Client: What is the target, and which part of it does the binder face?

Consultant: It is a ubiquitin C-terminal hydrolase 12-like protein, isoform X1, from the pear Pyrus x bretschneideri, and the chain may be only one domain of it. Enzymes of this family remove ubiquitin from other proteins. The site joins a loop around Asp17 to Thr21, the strand that follows it through Lys26, and a second stretch from Leu98 to Phe105. It therefore offers greasy surface at Pro19, Leu98 and Phe105, with charge close by at Asp17, Lys26 and Arg28.

Client: The starting sequences are these, the binder being a nanobody.

Target: MACYPFQQNGFSTSYSDSPPTHYTLKIRSFSLLTKNLEDEYESGEFEAGGYKWKLVLYPNGNKKKNVEGHISVYLEMVRAESLQNGCEVYVDFRFFLLDQNKGMFLVIQDANKKEKCFHAMMRYSGFDKLITLTSFTNPSNGYVIDDNCVIGAEVFVCKERSWQRRVSLEDQG

Starting binder: QVQLVETGGGLVQPGGSLRLSCTASGFTSKIDFVTWYRQAPGKQRELVAVIFFGSGRTNYTDSVRGRFTISRDNTKNMVYLQMNSLKPEDTAVYYCNVDIDGSWGQGTQVTVSS

Structure prediction before any mutation:
């Protein structure tokens, strides 16, 4: 069922001679992730812009979004539900795929360059169809070599908003 | 797991040279790339140089291109940053990082002052 007001995610690609500033996730047995129907794979935490983040990957596509034949990748804000009510964090982020043959990264980001809002009710943002499995696993593209691949991220907090807030909320454990 | 040790920092006059070393120990898996970063007080950490182990390709931030050279010695499992024509704005703590996994060493201080 198509979500009419939402088109397929638009992204732009470019190349970088430099690694991402914040984080890379090294996956050493990529074929194992795709052989089993494991829905998602989570990275460790990393810090950027005063917040903690994770990468969340669906090596066979995010089935909740009816994605197949692609890798889905999302940025998750760790413990976003602990943000004060009404707090919004606006983020510019990019994903990186290491081309191990050429020693450069394919950089993937939103085509419209729009900042993405994170808040207590919106913990994830990313790309349902980051790259096809066919392209990702083709040895001539350099992303998967000897069953190893590297996926990275840069995360830039552009602004923070906390409207209508006059009294700090207590931390809710 | 992996421990990174940066050495070779010091005090040097403008126009001088230093060579930094990054020694990785405890490393049991393939290295994809090594980076040098630097951080001046009150500033964000910035990329200085990268070397990719698979291709041998190198890259530099514009402010150091032509003055700094990153290299590796496979026989000693070491990565170097040769810094020539040093300027006061190169003053910073320099860090090396392997595959950027979110952990950082203590770094080595480079101070360029007359």

How should the residue numbers and the outcomes be read?

Consultant: Numbers run sequentially along each chain, not in an antibody scheme. Poses and outcomes alike are a structure model's predictions, and no experiment has tested them.

Client: The first candidate has two substitutions: arginine in place of Thr35 in the first binding loop (CDR1), which rests on target Pro19, and asparagine in place of Phe52 in the second (CDR2), which packs against target Leu98, Gly103 and Phe105. Relative to the template, is it a tighter or a looser binder?

Consultant: Looser, by a large margin, in the prediction. The model gives no pose firm enough to read new contacts. Asparagine is small and polar, so it probably replaces an aromatic ring poorly beside Leu98 and Phe105, though the pair can't be separated. The template stays as it is.

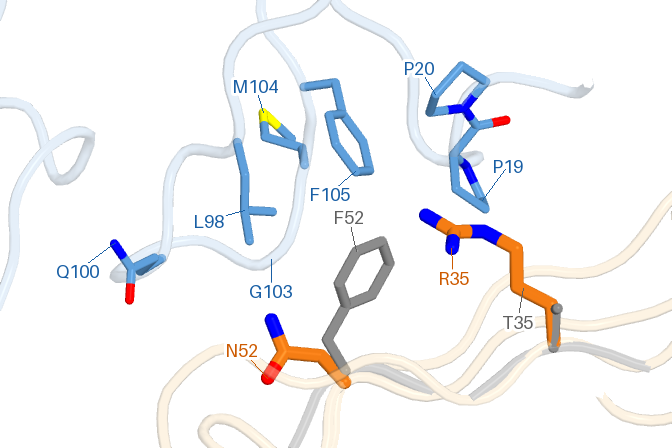
Arginine in place of Thr35 and asparagine in place of Phe52, laid onto the earlier pose near target Pro19, Leu98 and Phe105, with the old side chains gray, the new ones orange and the target blue. These views use one predicted model apiece and draw its polar contacts as dashes; the discussion ignores those that don't recur across predictions.

Client: Next, leucine in place of Phe52, together with leucine in place of Ile100 in the third loop (CDR3). Ile100 packs on target Pro19 and pairs with Thr24 through its backbone. Does binding survive intact?

Consultant: No, it is predicted to weaken. No reliable contacts can be read for either leucine. Leucine stays greasy but lacks the ring of Phe52, which may be part of the loss; the change at 100 could matter as well. The template is unchanged.

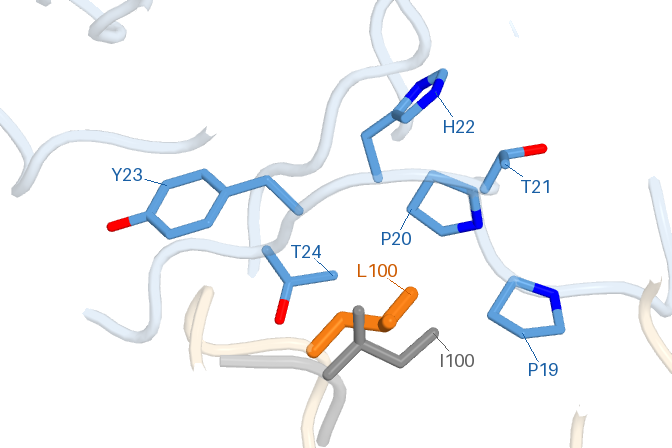
Leucine in place of Ile100, near target Pro19, Tyr23 and Thr24.

Client: Now methionine in place of Phe33 in CDR1, which packs on target Pro19 and Phe105, and alanine in place of Asp101 in CDR3, which only grazes Tyr23 and Thr24. Is this candidate predicted to improve on the template?

Consultant: No, it is a large step backward in the prediction, again without a pose to trust. Methionine is greasy but not aromatic, so the missing ring is a plausible cause, with alanine's share unknown. The template carries on.

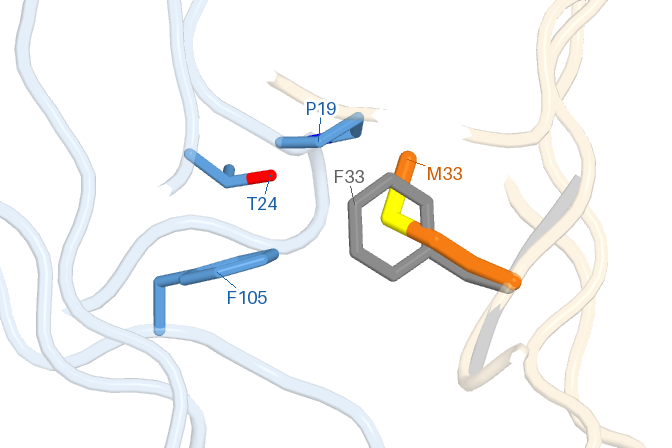
Methionine in place of Phe33, laid onto the earlier pose near target Pro19, Thr24 and Phe105.

Client: The next candidate puts valine in place of Ser29, which hydrogen-bonds to target Arg28, and isoleucine in place of Thr35, the neighbor of Pro19. An upgrade or a downgrade?

Consultant: A downgrade, as modelled. The new contacts can't be read with any confidence. Isoleucine is bulkier than threonine and may crowd Pro19, but valine changes too, so the cause stays open. The template is kept.

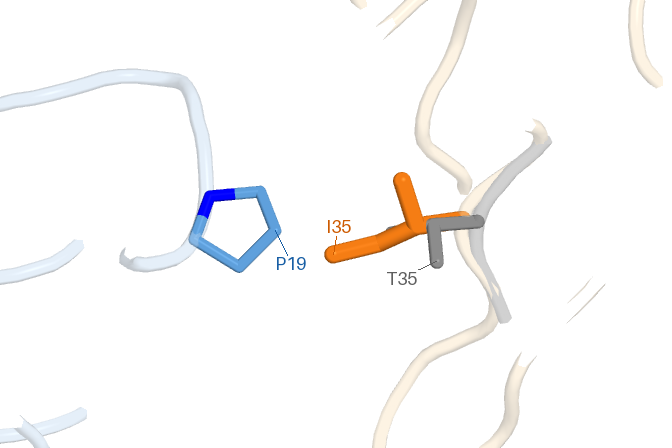
Isoleucine in place of Thr35, laid onto the earlier pose near target Pro19.

Client: Then a single substitution: glycine in place of Phe33, which removes the whole side chain facing Pro19 and Phe105. Tighter or looser than the template?

Consultant: Much looser, by prediction, and the pose is too uncertain to describe. Because nothing else changes, the loss belongs to this position. Glycine has no side chain to fill the space of the ring, which is the likely reason. The template stands.

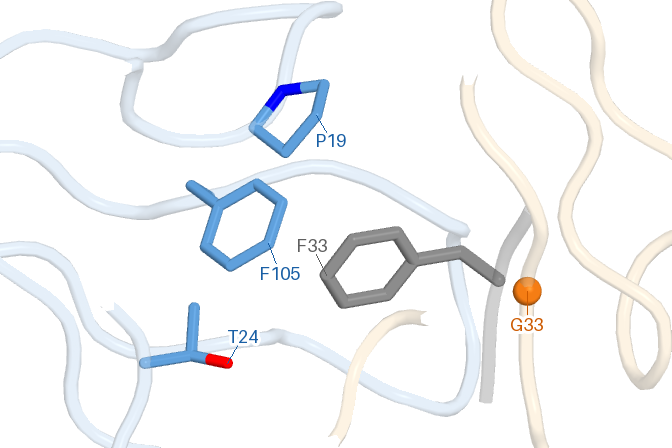
Glycine in place of Phe33, laid onto the earlier pose near target Pro19, Thr24 and Phe105.

Client: Another single substitution: phenylalanine in place of Arg57 in CDR2. Arg57 forms a salt bridge with target Asp17, and its side chain hydrogen-bonds to the backbone of Gly103. Does binding hold up?

Consultant: No, the model expects it to weaken, and it settles on no clear contacts for the new ring. Phenylalanine has no charge to offer Asp17, which probably accounts for the loss. The template remains.

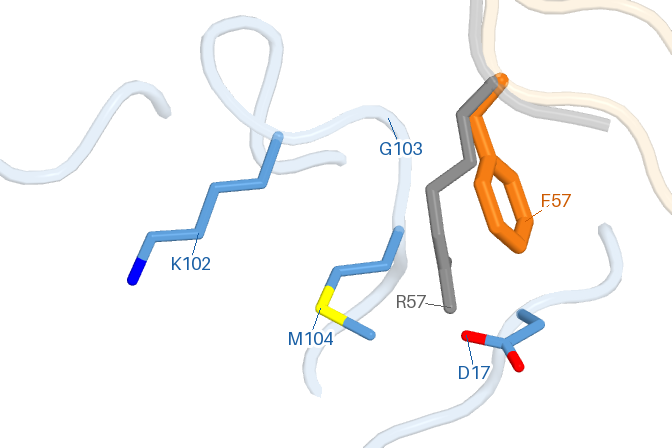
Phenylalanine in place of Arg57, near target Asp17, Lys102 and Gly103.

Client: Aspartate in place of Ser55, also in CDR2, is next. The serine makes only slight contact with target Gln100, Asn101, Lys102 and Gly103. Is the candidate predicted to be an improvement?

Consultant: No, a step backward. An acid near Lys102 might look promising on charge alone, yet the model shows no dependable pose, and the contacts don't explain the result. The template is retained.

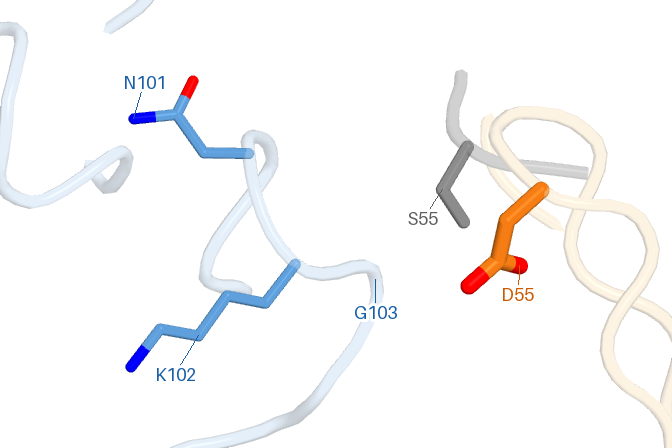
Aspartate in place of Ser55, near target Asn101, Lys102 and Gly103.

Client: Now three substitutions at once: arginine in place of Lys30 in CDR1, whose backbone hydrogen-bonds to target Lys26; methionine in place of Ile100, which packs on Pro19 and pairs with Thr24; and serine in place of Asp101, which barely meets Tyr23 and Thr24. Upgrade or downgrade?

Consultant: A large upgrade, in the prediction. Arg30 keeps the backbone bond to Lys26 and adds a salt bridge with Asp146, hydrogen bonds to Gln100 and the backbone of Ile145, and packing on Asn148. Met100 keeps its backbone pairing with Thr24 and packs on Thr21 and His22; Ser101 does little. Arginine's length and charge may help, but the gain can't be divided among the three. All three enter the template.

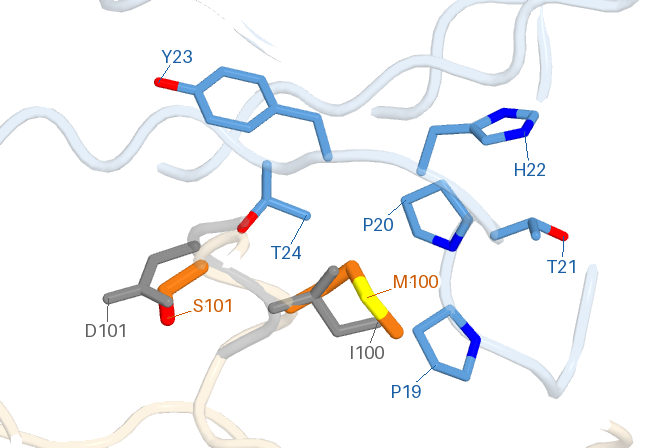
Methionine in place of Ile100 and serine in place of Asp101, near target Thr21, His22, Tyr23 and Thr24.

Client: From that template, take lysine in place of Thr35, leucine in place of Asp99 and glutamate in place of Ser101. Thr35 still rests on Pro19; Asp99, in CDR3, bridges to target Lys26 and hydrogen-bonds to Thr24 through its backbone; Ser101 grazes Tyr23. Tighter or looser?

Consultant: Far looser, as predicted, with no pose worth reading. Leucine can't offer Lys26 an opposite charge, which may contribute, but three changes are tangled together. The template is not altered.

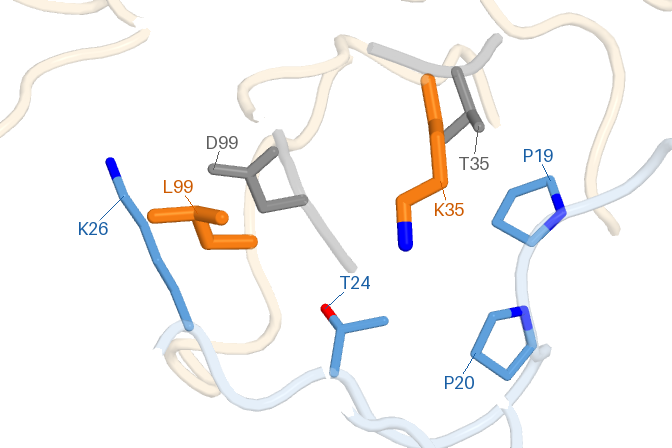
Lysine in place of Thr35 and leucine in place of Asp99, near target Pro19, Thr24 and Lys26.

Client: Next comes phenylalanine in place of Asp32 in CDR1, alone. Asp32 has a salt bridge with target Lys26 and packs on Leu98 and Val150. Does binding survive that?

Consultant: Yes, and it is predicted to improve. Phe32 packs on Lys26, Leu98, Gln100, Asn148 and Val150, while Arg30 loses its backbone bond to Lys26. The broad ring probably gains more from this partly greasy patch than the salt bridge gave. Phe32 joins the template.

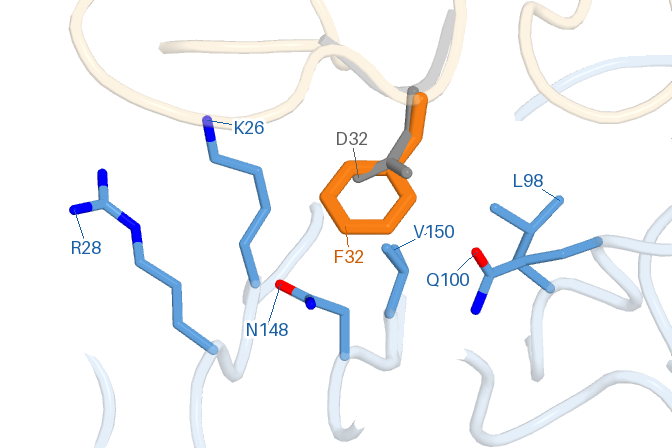
Phenylalanine in place of Asp32, near target Lys26, Leu98, Gln100 and Val150.

Client: Arginine in place of Thr35 returns, now with leucine in place of Val50 in CDR2. Both old residues pack on Pro19. Is this predicted to improve on the template?

Consultant: No, it is a large step backward. Here the contacts can be read: Arg35 still packs on Pro19, but Leu50 only skims Asp17, Ser18 and Pro19. Elsewhere, Met100 gains packing on Tyr23 and Thr24, while Ser29 loses its hydrogen bond to Arg28 and Asn59 its packing on Asp17. The larger side chains may disturb the fit around Pro19, though neither can be singled out. The template holds.

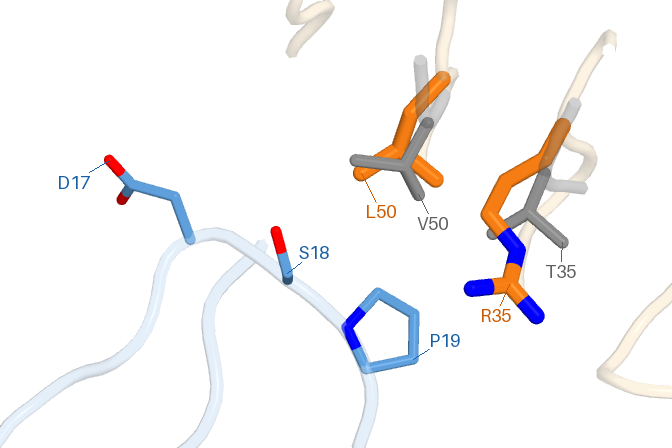
Arginine in place of Thr35 and leucine in place of Val50, near target Asp17, Ser18 and Pro19.

Client: What about isoleucine in place of Phe33, now packed on Pro19, Thr24 and Phe105, with lysine in place of Met100, which lies lightly against Pro20, Thr21, Tyr23 and Thr24? Upgrade or downgrade?

Consultant: A steep downgrade, by prediction, and no trustworthy contacts emerge. Isoleucine lacks the aromatic ring, a likely part of the trouble; lysine's part can't be isolated. The template is untouched.

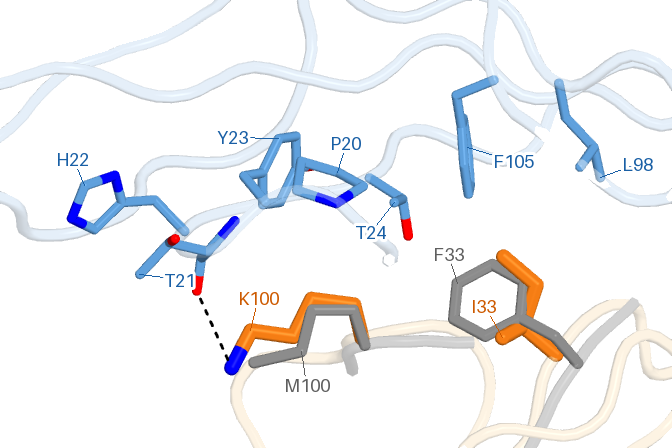
Isoleucine in place of Phe33 and lysine in place of Met100, near target Thr21, Tyr23, Thr24 and Phe105.

Client: Then aspartate in place of Ser29, which hydrogen-bonds to and packs on Arg28, plus glutamine in place of Asp99, with its salt bridge to Lys26 and backbone bond to Thr24. Tighter or looser?

Consultant: Much looser, the model predicts, even though Asp29 is drawn with salt bridges to both Lys26 and Arg28. Gln99 keeps the backbone bond to Thr24 but, being uncharged, loses the bridge to Lys26. That may matter, but the contacts don't account for so large a loss. The template is unchanged.

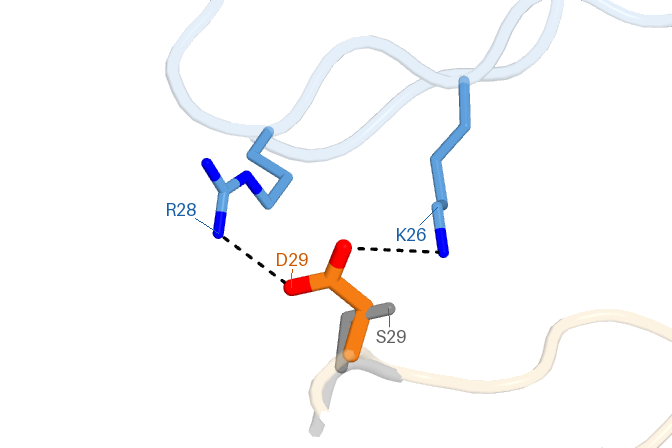
Aspartate in place of Ser29, near target Lys26 and Arg28.

Client: Arginine in place of Gly54 and alanine in place of Ser55 come next, side by side in CDR2. Gly54 just reaches Gln100, and Ser55 lightly touches Gln100 through Gly103. Does binding survive intact?

Consultant: Yes, and it is expected to improve. Arg54 packs on Gln100 and Ile145 and hydrogen-bonds to Asn101, while Ala55 packs on Lys102. A long, polar side chain where there was none probably helps, but the two were not tried apart. Both go into the template.

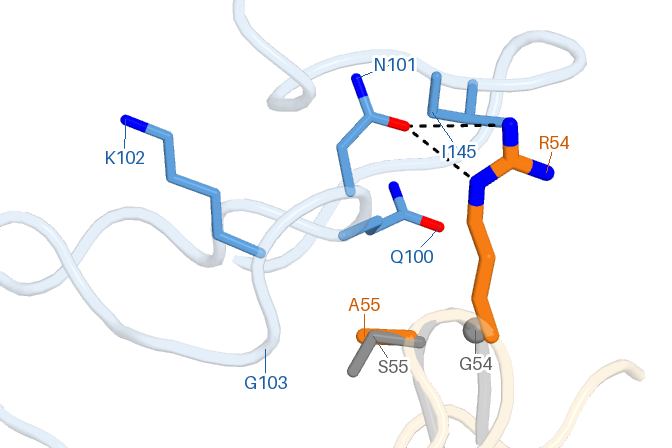
Arginine in place of Gly54 and alanine in place of Ser55, near target Gln100, Asn101, Lys102 and Ile145.

Client: Now glycine in place of Ser29, which by this point only brushes Arg28, and serine in place of Phe53 in CDR2, which has no steady contact with the target. Is the candidate predicted to be an improvement?

Consultant: Yes, an improvement. Gly29 still only brushes Arg28, and Ser53 touches nothing steadily. Met100 gains packing on Pro20 and His22; Asp99 gains a backbone bond to Lys26 but loses its salt bridge there. These shifts are mixed and don't clearly explain the gain. Both substitutions are carried forward.

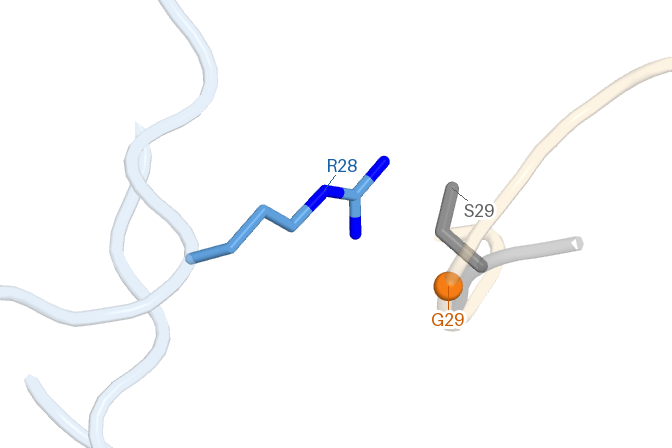
Glycine in place of Ser29, near target Arg28.

Client: Last, serine in place of Arg30. The arginine has a salt bridge with Asp146, a side-chain bond to the backbone of Ile145, packing on Asn148 and a backbone bond to Arg28. Upgrade or downgrade?

Consultant: Neither; the model calls it a sideways move. Ser30 keeps only the backbone bond to Arg28, while Asp99 gains a salt bridge with Arg28, which may offset part of what is lost. The template keeps Arg30.

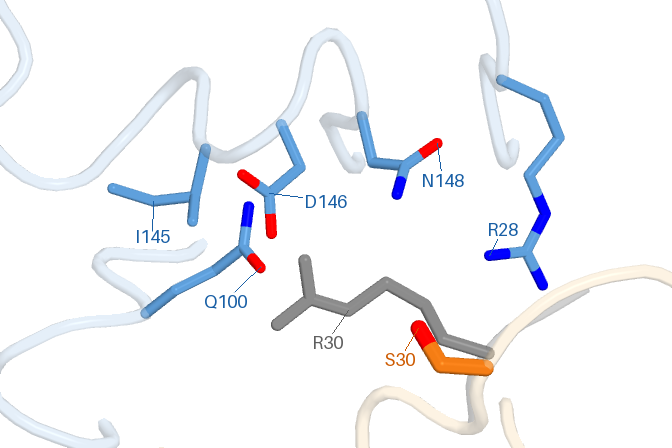
Serine in place of Arg30, near target Arg28, Ile145, Asp146 and Asn148.

Client: Which design ends up best?

Consultant: The template with Gly29, Arg30, Phe32, Ser53, Arg54, Ala55, Met100 and Ser101, predicted to bind far better than the start.

Final binder: QVQLVETGGGLVQPGGSLRLSCTASGFTGRIFFVTWYRQAPGKQRELVAVIFSRAGRTNYTDSVRGRFTISRDNTKNMVYLQMNSLKPEDTAVYYCNVDMSGSWGQGTQVTVSS

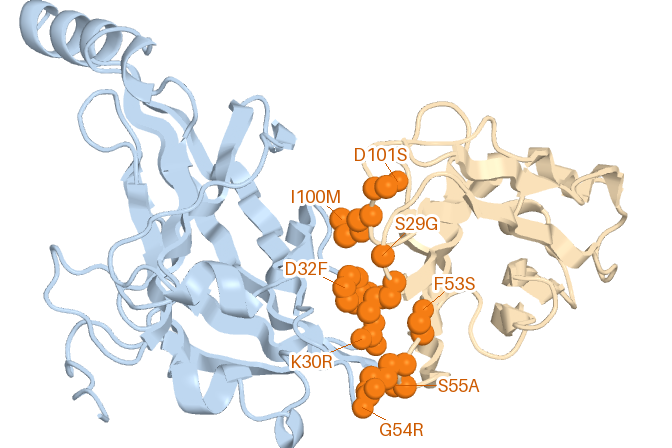
The whole final complex, with the target pale blue, the binder pale orange and the side chains that differ from the start shown as orange spheres.

Client: What, then, does this target want from a binder?

Consultant: The predictions favor aromatic rings over the greasy surface. Phe33, against Pro19 and Phe105, has the clearest case: glycine alone costs a great deal, and methionine and isoleucine, each with a partner change, fare as badly. Phe32 helps on its own, across Lys26, Leu98 and Val150. Phe52 also looks worth keeping, though both of its replacements came with other changes.

Around Pro19, modest side chains are favored. Thr35 did badly as arginine, lysine or isoleucine, and Val50 as leucine, but never in isolation.

Charge matters in particular places. Arg57 should stay opposite Asp17, since phenylalanine alone weakens the prediction. Asp99 seems best left as an acid near Lys26, although its salt bridge comes and goes and its replacements were never tested singly. Arg54 is a promising reach toward Asn101, with Ala55 beside it; aspartate at 55 is best avoided. Arg30 makes many contacts yet appears replaceable by serine.

At 100, methionine sits in the best design, while leucine and lysine appeared only in weaker, mixed candidates. At 29, glycine is acceptable, and an acid is doubtful despite its apparent salt bridges. The wider lesson is that a drawn contact is not a predicted gain: substitutions here are best judged one at a time, and then at the bench.